Engineer: The target is a spore coat protein from Oceanobacillus: MEHLPAVDVGLMSDHLMAHEGMLQKLRTYQEIATSHDLKRILALQYNVMSDHVRVMLKLIDPNYTSYVELAPINMTLLEQNSIGHFGISQADHWIAREAHTSAKDMANTNFTSALMMQNQNVRNVHVEMALQQLKMMELYEQFIHRIGGPFIPRVSNEEQLRTYNYFQALFSN

The starting design is an antibody Fv: VH: EVQLVESGGNLVQPGGSLRLSCEVSGFTFSKYEMSWVRQAPGQGLEWLSIIYTKGETEYAESVKDRFTISRPDSKNTLYLQMNSLRAEDTGTYFCARINAMKIFGMDVWGQGTTVTVSS VL: DIQMTQSPSSLSASVGDRVTITCQASQDIVFDLNWYQQKPGKAPKLLIYGAWFLQTGVSSKFSGSGSGTHFTLTISSLQPEDIATYYCQQSRDLPYSFGGGTKVEIK

Predicted structure:
């Protein structure tokens, strides 16, 4: 059996340490948050990342020889308006924004690491981990939108059409 | 060791009252929501009530206004005061810990205490 | 209120069989679905939470799937120690509610 490339082990060591820190942070957020919808997203991310840890440990284990897969998370995000008993607190606002940013950063880091990894199973798992963090980011984004989140300005139809026409012409020849 | 131990189940007449206790050990009681769930003989599980860490309570319609859940801060004990008992309240009563980190799953259960409402 | 419909109400299977139990919610509960095992005369035990996460100390022969309104519990290889009644339960909205249970027996 061929041993893992040093770069794959080194990157996973860094990811495992980051996961430990984030898991502690998610537990803390769960204690502070008051919105039950936010608590559910935090709990989901906690459990998803716990699975990431288990999967990375299998990948590193020299005695584990089976192909390692990450269990998929396939759910349709439906708009769920549940205020719960306690409503929305100021802490819910900053927790949701921080967790959104952290999930975005972890998606980026996992994907960047996948591009550098040499073992195909390790790479495939890290692509899936990146996509799962993207899903977490989207859930926090939907929550932020529901609680009166950021203004999202749009381009005018004219500006969008001008862009389309330029590139349509460029690629028509 | 995480444990929940119920007590107070007994034989009572219709219209009577009982107070059930659930002794908590091995975890920080104040950090978890708690529930009561009952099971009539040969039947399925029925959720009865929840008490939140801040003291808010909610009840199933079947027991609302007759049952009261409480968790005095200093006692590591969950209570269920049951009044105006009816024959259909007969069953085994479980206390359960709710874990918000486990998507509000009831991750620890007591062994139950039996209530019989009979003439 | 959210009604949970569980099927079948009972089943009988041989040792080593793959067993699937289904649970349907009357409203979208996203992933807020838990599975419990109750052996005769015992308290319920959490098996699966959040539709598909395995509780600590539970055998990996149990798995959960689904989201929205349709959920399944699978036992990959039925053994005598798995004789029990299995319940689904939604934790999305109060009042919380259980399915009617599925009694699993060995042929």

How does it sit on the target?

Analyst: Every structure and binding outcome here comes from computation rather than experiment. H: and L: mark the binder's heavy and light chains, target residues have no prefix, and numbering is sequential along each chain.

CDR-H3 lies against a helical surface, with H:M101 on R27, Q30 and Y46, H:I103 on A43, and H:F104 on H36, K39 and R40. L:F31 covers R40, L44 and M75, L:F53 rests on L44, N47 and V48, and L:Y49 hydrogen-bonds to N47. Salt bridges join H:K31 to E31 and L:D32 to R40, while CDR-H2 and L:L94 meet the loop carrying H85 and F86.

Engineer: Characterise the binding outcome of H:K54→R + L:D28→T + L:F53→I.

Analyst: Predicted binding is severely impaired, so the starting design remains the reference. There, H:K54 grazes T34, L:D28 leans on L78, and L:F53 spans three helix residues. The candidate cannot be placed reliably, so its contacts are unknown. Isoleucine may cover the helix less well than a flat ring, but any of the three mutations could be responsible.

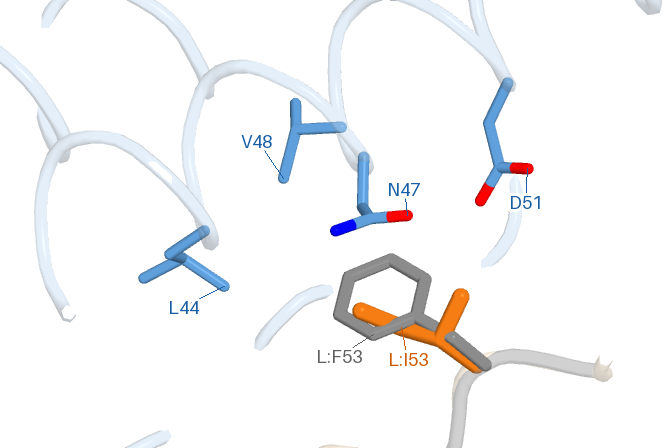
L:F53→I overlaid on the reference pose near L44, N47 and V48, with the old side chain gray, the new one orange and target residues blue. Each close-up shows one of several predicted models, with close polar atoms joined by dashes; the discussion ignores those that don't recur across predictions.

Engineer: Does the H:I98→V + L:L94→F candidate show enhanced predicted affinity over the reference?

Analyst: No, it is predicted to be comparable, and neither mutation is kept. Position H:98 makes no lasting target contact with either side chain. In CDR-L3, the new phenylalanine meets H36 where leucine meets H85, and H:Y52 gains a hydrogen bond to H36. This looks like an even trade.

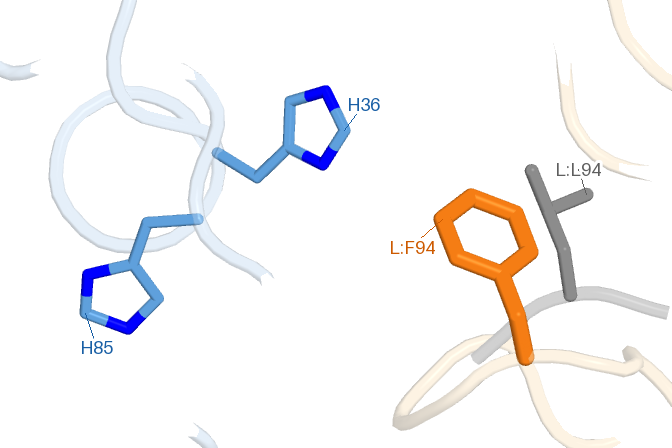
L:L94→F beside target H36 and H85.

Engineer: Evaluate how L:D32→Q + L:Y49→S + L:F53→T affects this binder compared with the reference.

Analyst: It probably underperforms by a wide margin and is dropped. Neutral L:Q32 loses the salt bridge to R40, and the short L:S49 hardly reaches N47. L:T53 hydrogen-bonds to N47 but gives up the hydrophobic contact with L44 and V48. The binder also shifts, losing the H:K31 salt bridge and two CDR-H3 backbone hydrogen bonds. A few new contacts elsewhere apparently cannot compensate.

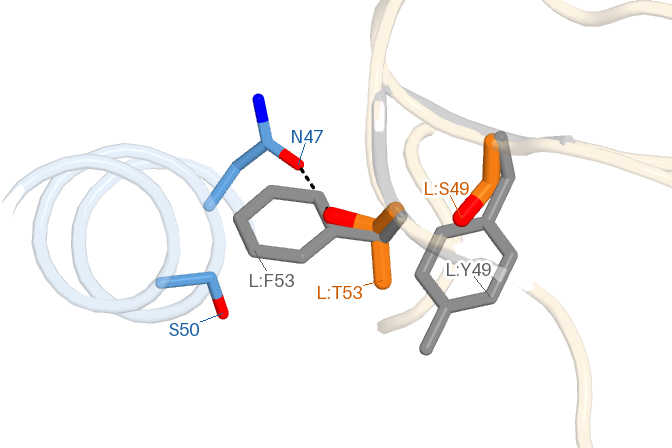
L:F53→T and L:Y49→S near target N47 and S50, with the reference binder overlaid on the new pose.

Engineer: Characterise the outcome of H:Y32→F + L:V30→E + L:L94→F.

Analyst: Predicted binding improves, and this becomes the reference. In CDR-L1, L:V30 only brushes M75, whereas L:E30 forms a salt bridge with R40, giving that arginine a second acidic partner. L:F94 lies on H85 as the leucine does, and position H:32 has no stable contact before or after. R40 loses its hydrogen bonds to the CDR-L3 backbone, while H36 gains bonds from H:Y52 and L:S91. The new charge pair is a plausible cause, though it is not tested alone.

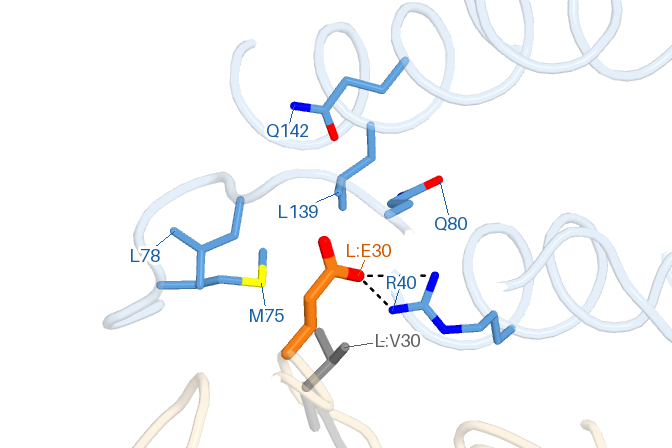
L:V30→E with target R40, M75 and neighbouring residues.

Engineer: Is L:F31→L + L:D32→Q + L:Y96→Q expected to enhance affinity over the reference?

Analyst: No, predicted affinity is greatly diminished, and the reference stands. The mutations remove the ring covering R40, L44 and M75, one acid paired with R40, and a tyrosine lying against H36. No dependable pose emerges to show what replaces them. Weakening two of R40's partners at once may be costly.

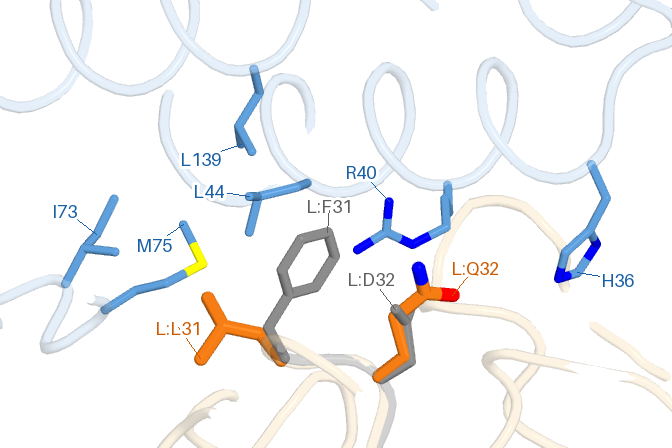
L:F31→L and L:D32→Q overlaid on the reference pose near target R40, L44 and M75.

Engineer: Evaluate H:Y52→S + H:N99→D against the reference.

Analyst: It probably outperforms the reference, and both mutations carry forward. In CDR-H2, serine keeps the contact with F86 but loses tyrosine's hydrogen bond to H36. H:E33 now touches and hydrogen-bonds to H36, and L:F94 reaches F86, although H:E58 lets go of H85. A smaller residue may give its neighbours room to settle. Position H:99 has no persistent target contact either way, but it could act indirectly.

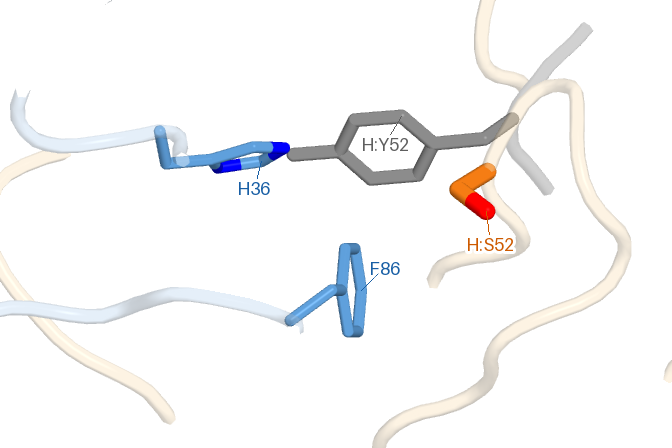
H:Y52→S with target H36 and F86.

Engineer: Characterise the binding outcome of H:K31→Y + L:F31→S.

Analyst: Modelled binding is sharply impaired, so neither is kept. H:Y31 touches E31 but lacks the charge for lysine's salt bridge. L:S31 leaves the patch of R40, L44 and M75, and the adjacent L:E30 loses its bridge to R40. R40 regains backbone hydrogen bonds from CDR-L3, but these seem a poor exchange for a ring and two charge pairs.

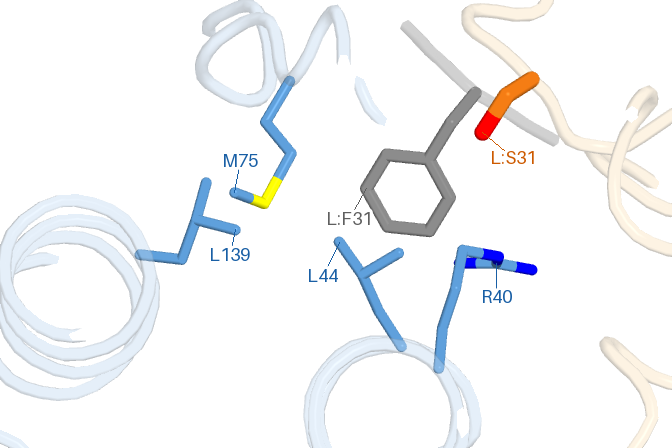
L:F31→S near target R40, L44, M75 and L139.

Engineer: Does H:E33→V + L:E30→Y show enhanced computed affinity?

Analyst: No, computed affinity is much diminished, and the reference holds. Valine cannot make H:E33's hydrogen bond to H36 and loses touch with the target. L:Y30 lies against L77, L78 and L139 and hydrogen-bonds to Q142, at the price of the R40 salt bridge. The two acids together appear to be worth more than that new surface.

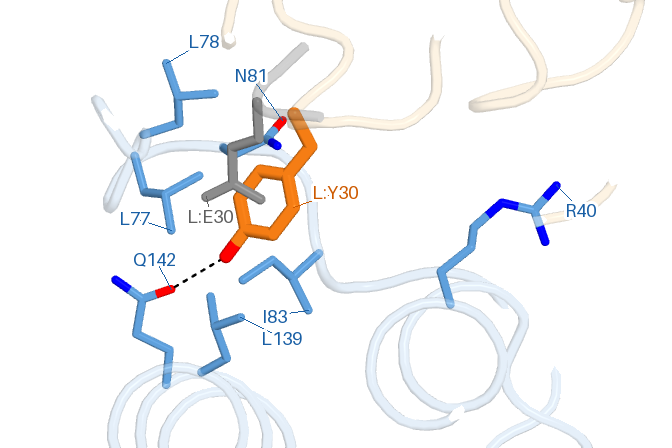
L:E30→Y among target R40, L77, L78, L139 and Q142.

Engineer: Evaluate how L:Y49→R + L:F53→L affects the binder.

Analyst: It probably falls far below the reference and is set aside. In the reference, both rings meet N47, with the framework tyrosine supplying a hydrogen bond and L:F53 extending over L44 and V48. The candidate has no trustworthy pose. A flexible cation and a smaller aliphatic group may fit this uncharged patch poorly.

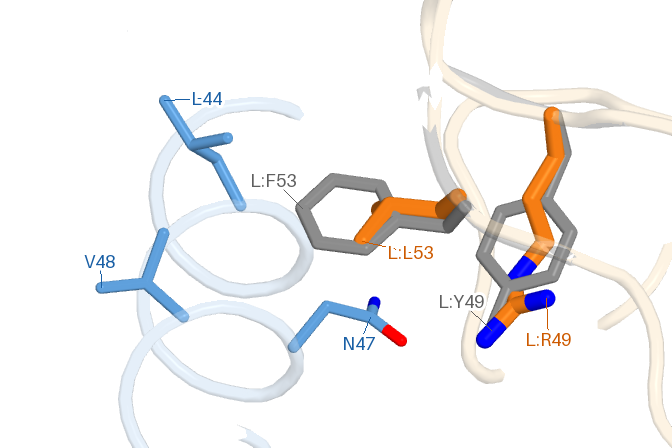
L:F53→L and L:Y49→R overlaid on the reference pose beside target L44, N47 and V48.

Engineer: Characterise the outcome of H:I50→A + L:F53→Q.

Analyst: Binding is predicted to be heavily impaired, leaving the reference unchanged. H:A50 loses isoleucine's marginal contacts with H36 and F86. L:Q53 touches and hydrogen-bonds to N47 but abandons L44 and V48, while L:Y49 loses its own bond to N47. CDR-H3 also slips off R27 and L44. As with threonine, a polar bond here seems not to replace hydrophobic cover, though the heavy-chain mutation may contribute.

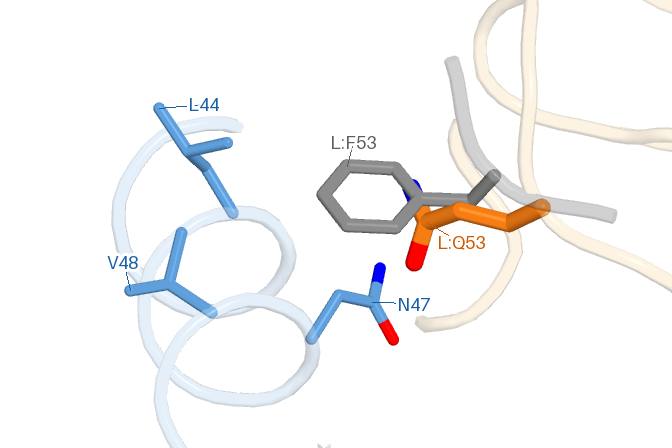
L:F53→Q with target L44, N47 and V48.

Engineer: Does H:I103→M + L:F53→S enhance predicted affinity over the reference?

Analyst: No, predicted affinity is far lower, and the candidate is dropped. Methionine keeps A43 but trades L44 for R40, and L:S53 makes no lasting contact. L44 thus loses two partners, and the L:Y49 bond to N47 disappears again. Those losses plausibly outweigh a new salt bridge from H:E33 to K39.

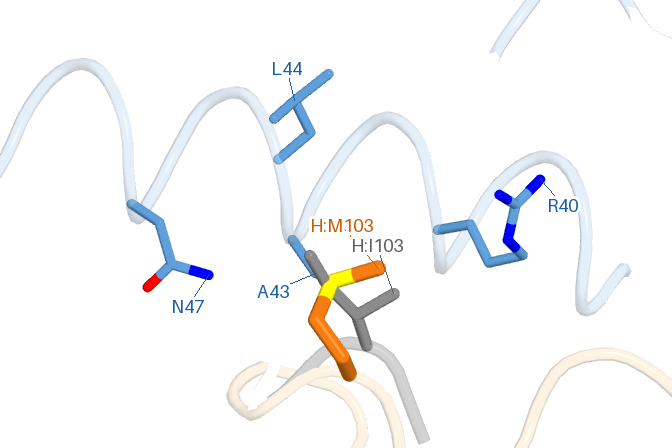
H:I103→M near target R40, A43, L44 and N47.

Engineer: Evaluate H:S52→H + H:I103→F + L:Y96→W against the reference.

Analyst: It probably underperforms badly, so none is kept. H:F103 still sits on A43 and L44, but H:H52 loses serine's contact with F86 and L:W96 loses tyrosine's hydrogen bond to H36. H:E33 also releases H36, and H:F104 comes off R40. All three replacements are bulkier, so crowding may disturb the arrangement around H36.

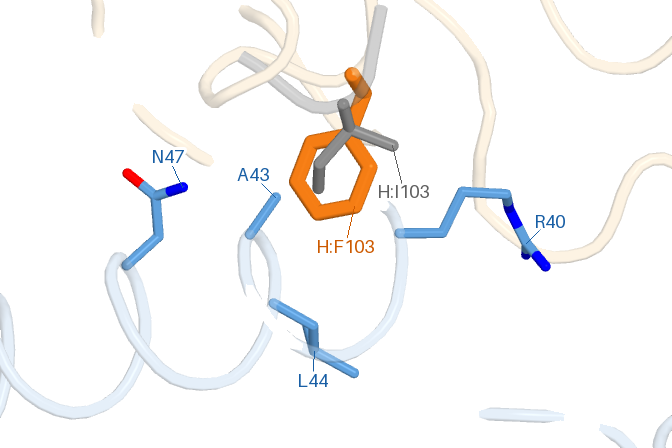
H:I103→F beside target R40, A43, L44 and N47.

Engineer: Characterise the binding outcome of H:S52→N + H:T57→Y + L:D93→Q.

Analyst: Predicted binding is essentially unchanged, and the reference stays. H:N52 keeps the F86 contact, and position H:57 only skims F86 either way. L:D93 lies along S82, I83 and G84, hydrogen-bonding to that loop, whereas glutamine merely brushes H85. Meanwhile L:R92 gains a salt bridge to D37, and both it and L:D32 settle against R40, which may offset the loss.

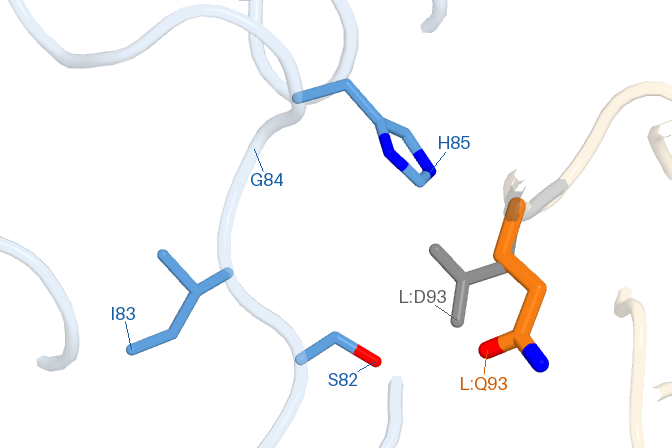
L:D93→Q along target S82, I83, G84 and H85.

Engineer: Is H:M101→F + H:F104→N + L:F94→T expected to enhance affinity?

Analyst: No, expected affinity is greatly diminished, and the mutations are discarded. In the reference, flexible H:M101 fits among R27, Q30 and Y46, H:F104 covers H36, K39 and R40, and L:F94 lines G84 to F86. The candidate yields no reliable placement. Adding a rigid ring at one site and removing two elsewhere could spoil the fit, but their effects cannot be separated.

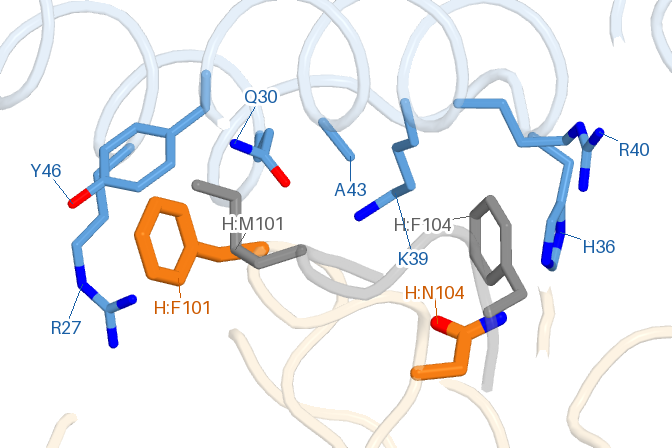
H:M101→F and H:F104→N with target R27, Q30, H36, K39, R40 and Y46.

Engineer: Which design is best overall?

Analyst: The one carrying H:Y32→F + H:Y52→S + H:N99→D + L:V30→E + L:L94→F. It is predicted to bind far better than the start, with a confidently modelled interface. Its sequence is: VH: EVQLVESGGNLVQPGGSLRLSCEVSGFTFSKFEMSWVRQAPGQGLEWLSIISTKGETEYAESVKDRFTISRPDSKNTLYLQMNSLRAEDTGTYFCARIDAMKIFGMDVWGQGTTVTVSS VL: DIQMTQSPSSLSASVGDRVTITCQASQDIEFDLNWYQQKPGKAPKLLIYGAWFLQTGVSSKFSGSGSGTHFTLTISSLQPEDIATYYCQQSRDFPYSFGGGTKVEIK

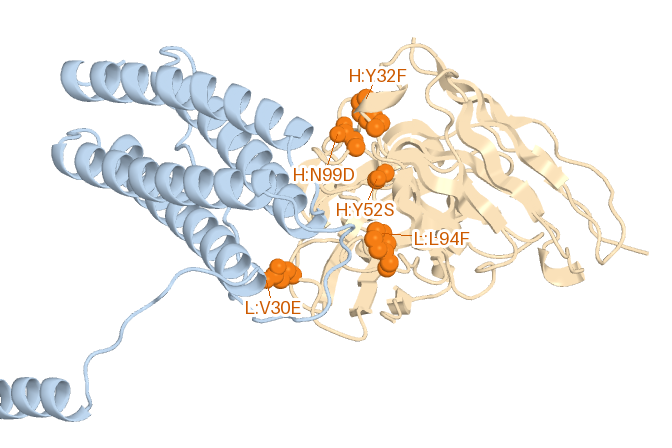
The whole final complex, with the target pale blue, the binder pale orange and side chains that differ from the start as orange spheres.

Engineer: What does this target want from a binder?

Analyst: The mutations come in groups, so each preference is an inference. Around R40, the predictions favor acids at L:30 and L:32, with aromatic rings at L:31 and H:104. Along A43 to V48, they favor isoleucine at H:103, tyrosine at L:49 and phenylalanine at L:53, where every candidate with a replacement fares far worse. H36 suits hydrogen-bonding partners at H:E33 and L:Y96, alongside a small polar residue at H:52. H:M101, the H:K31 salt bridge and L:F94 on the G84 to F86 loop complete the interface.

The predictions argue against swapping the contact rings for smaller or polar groups, neutralising the acids facing R40, and adding bulk around H36. New contacts elsewhere do not appear to repay those losses.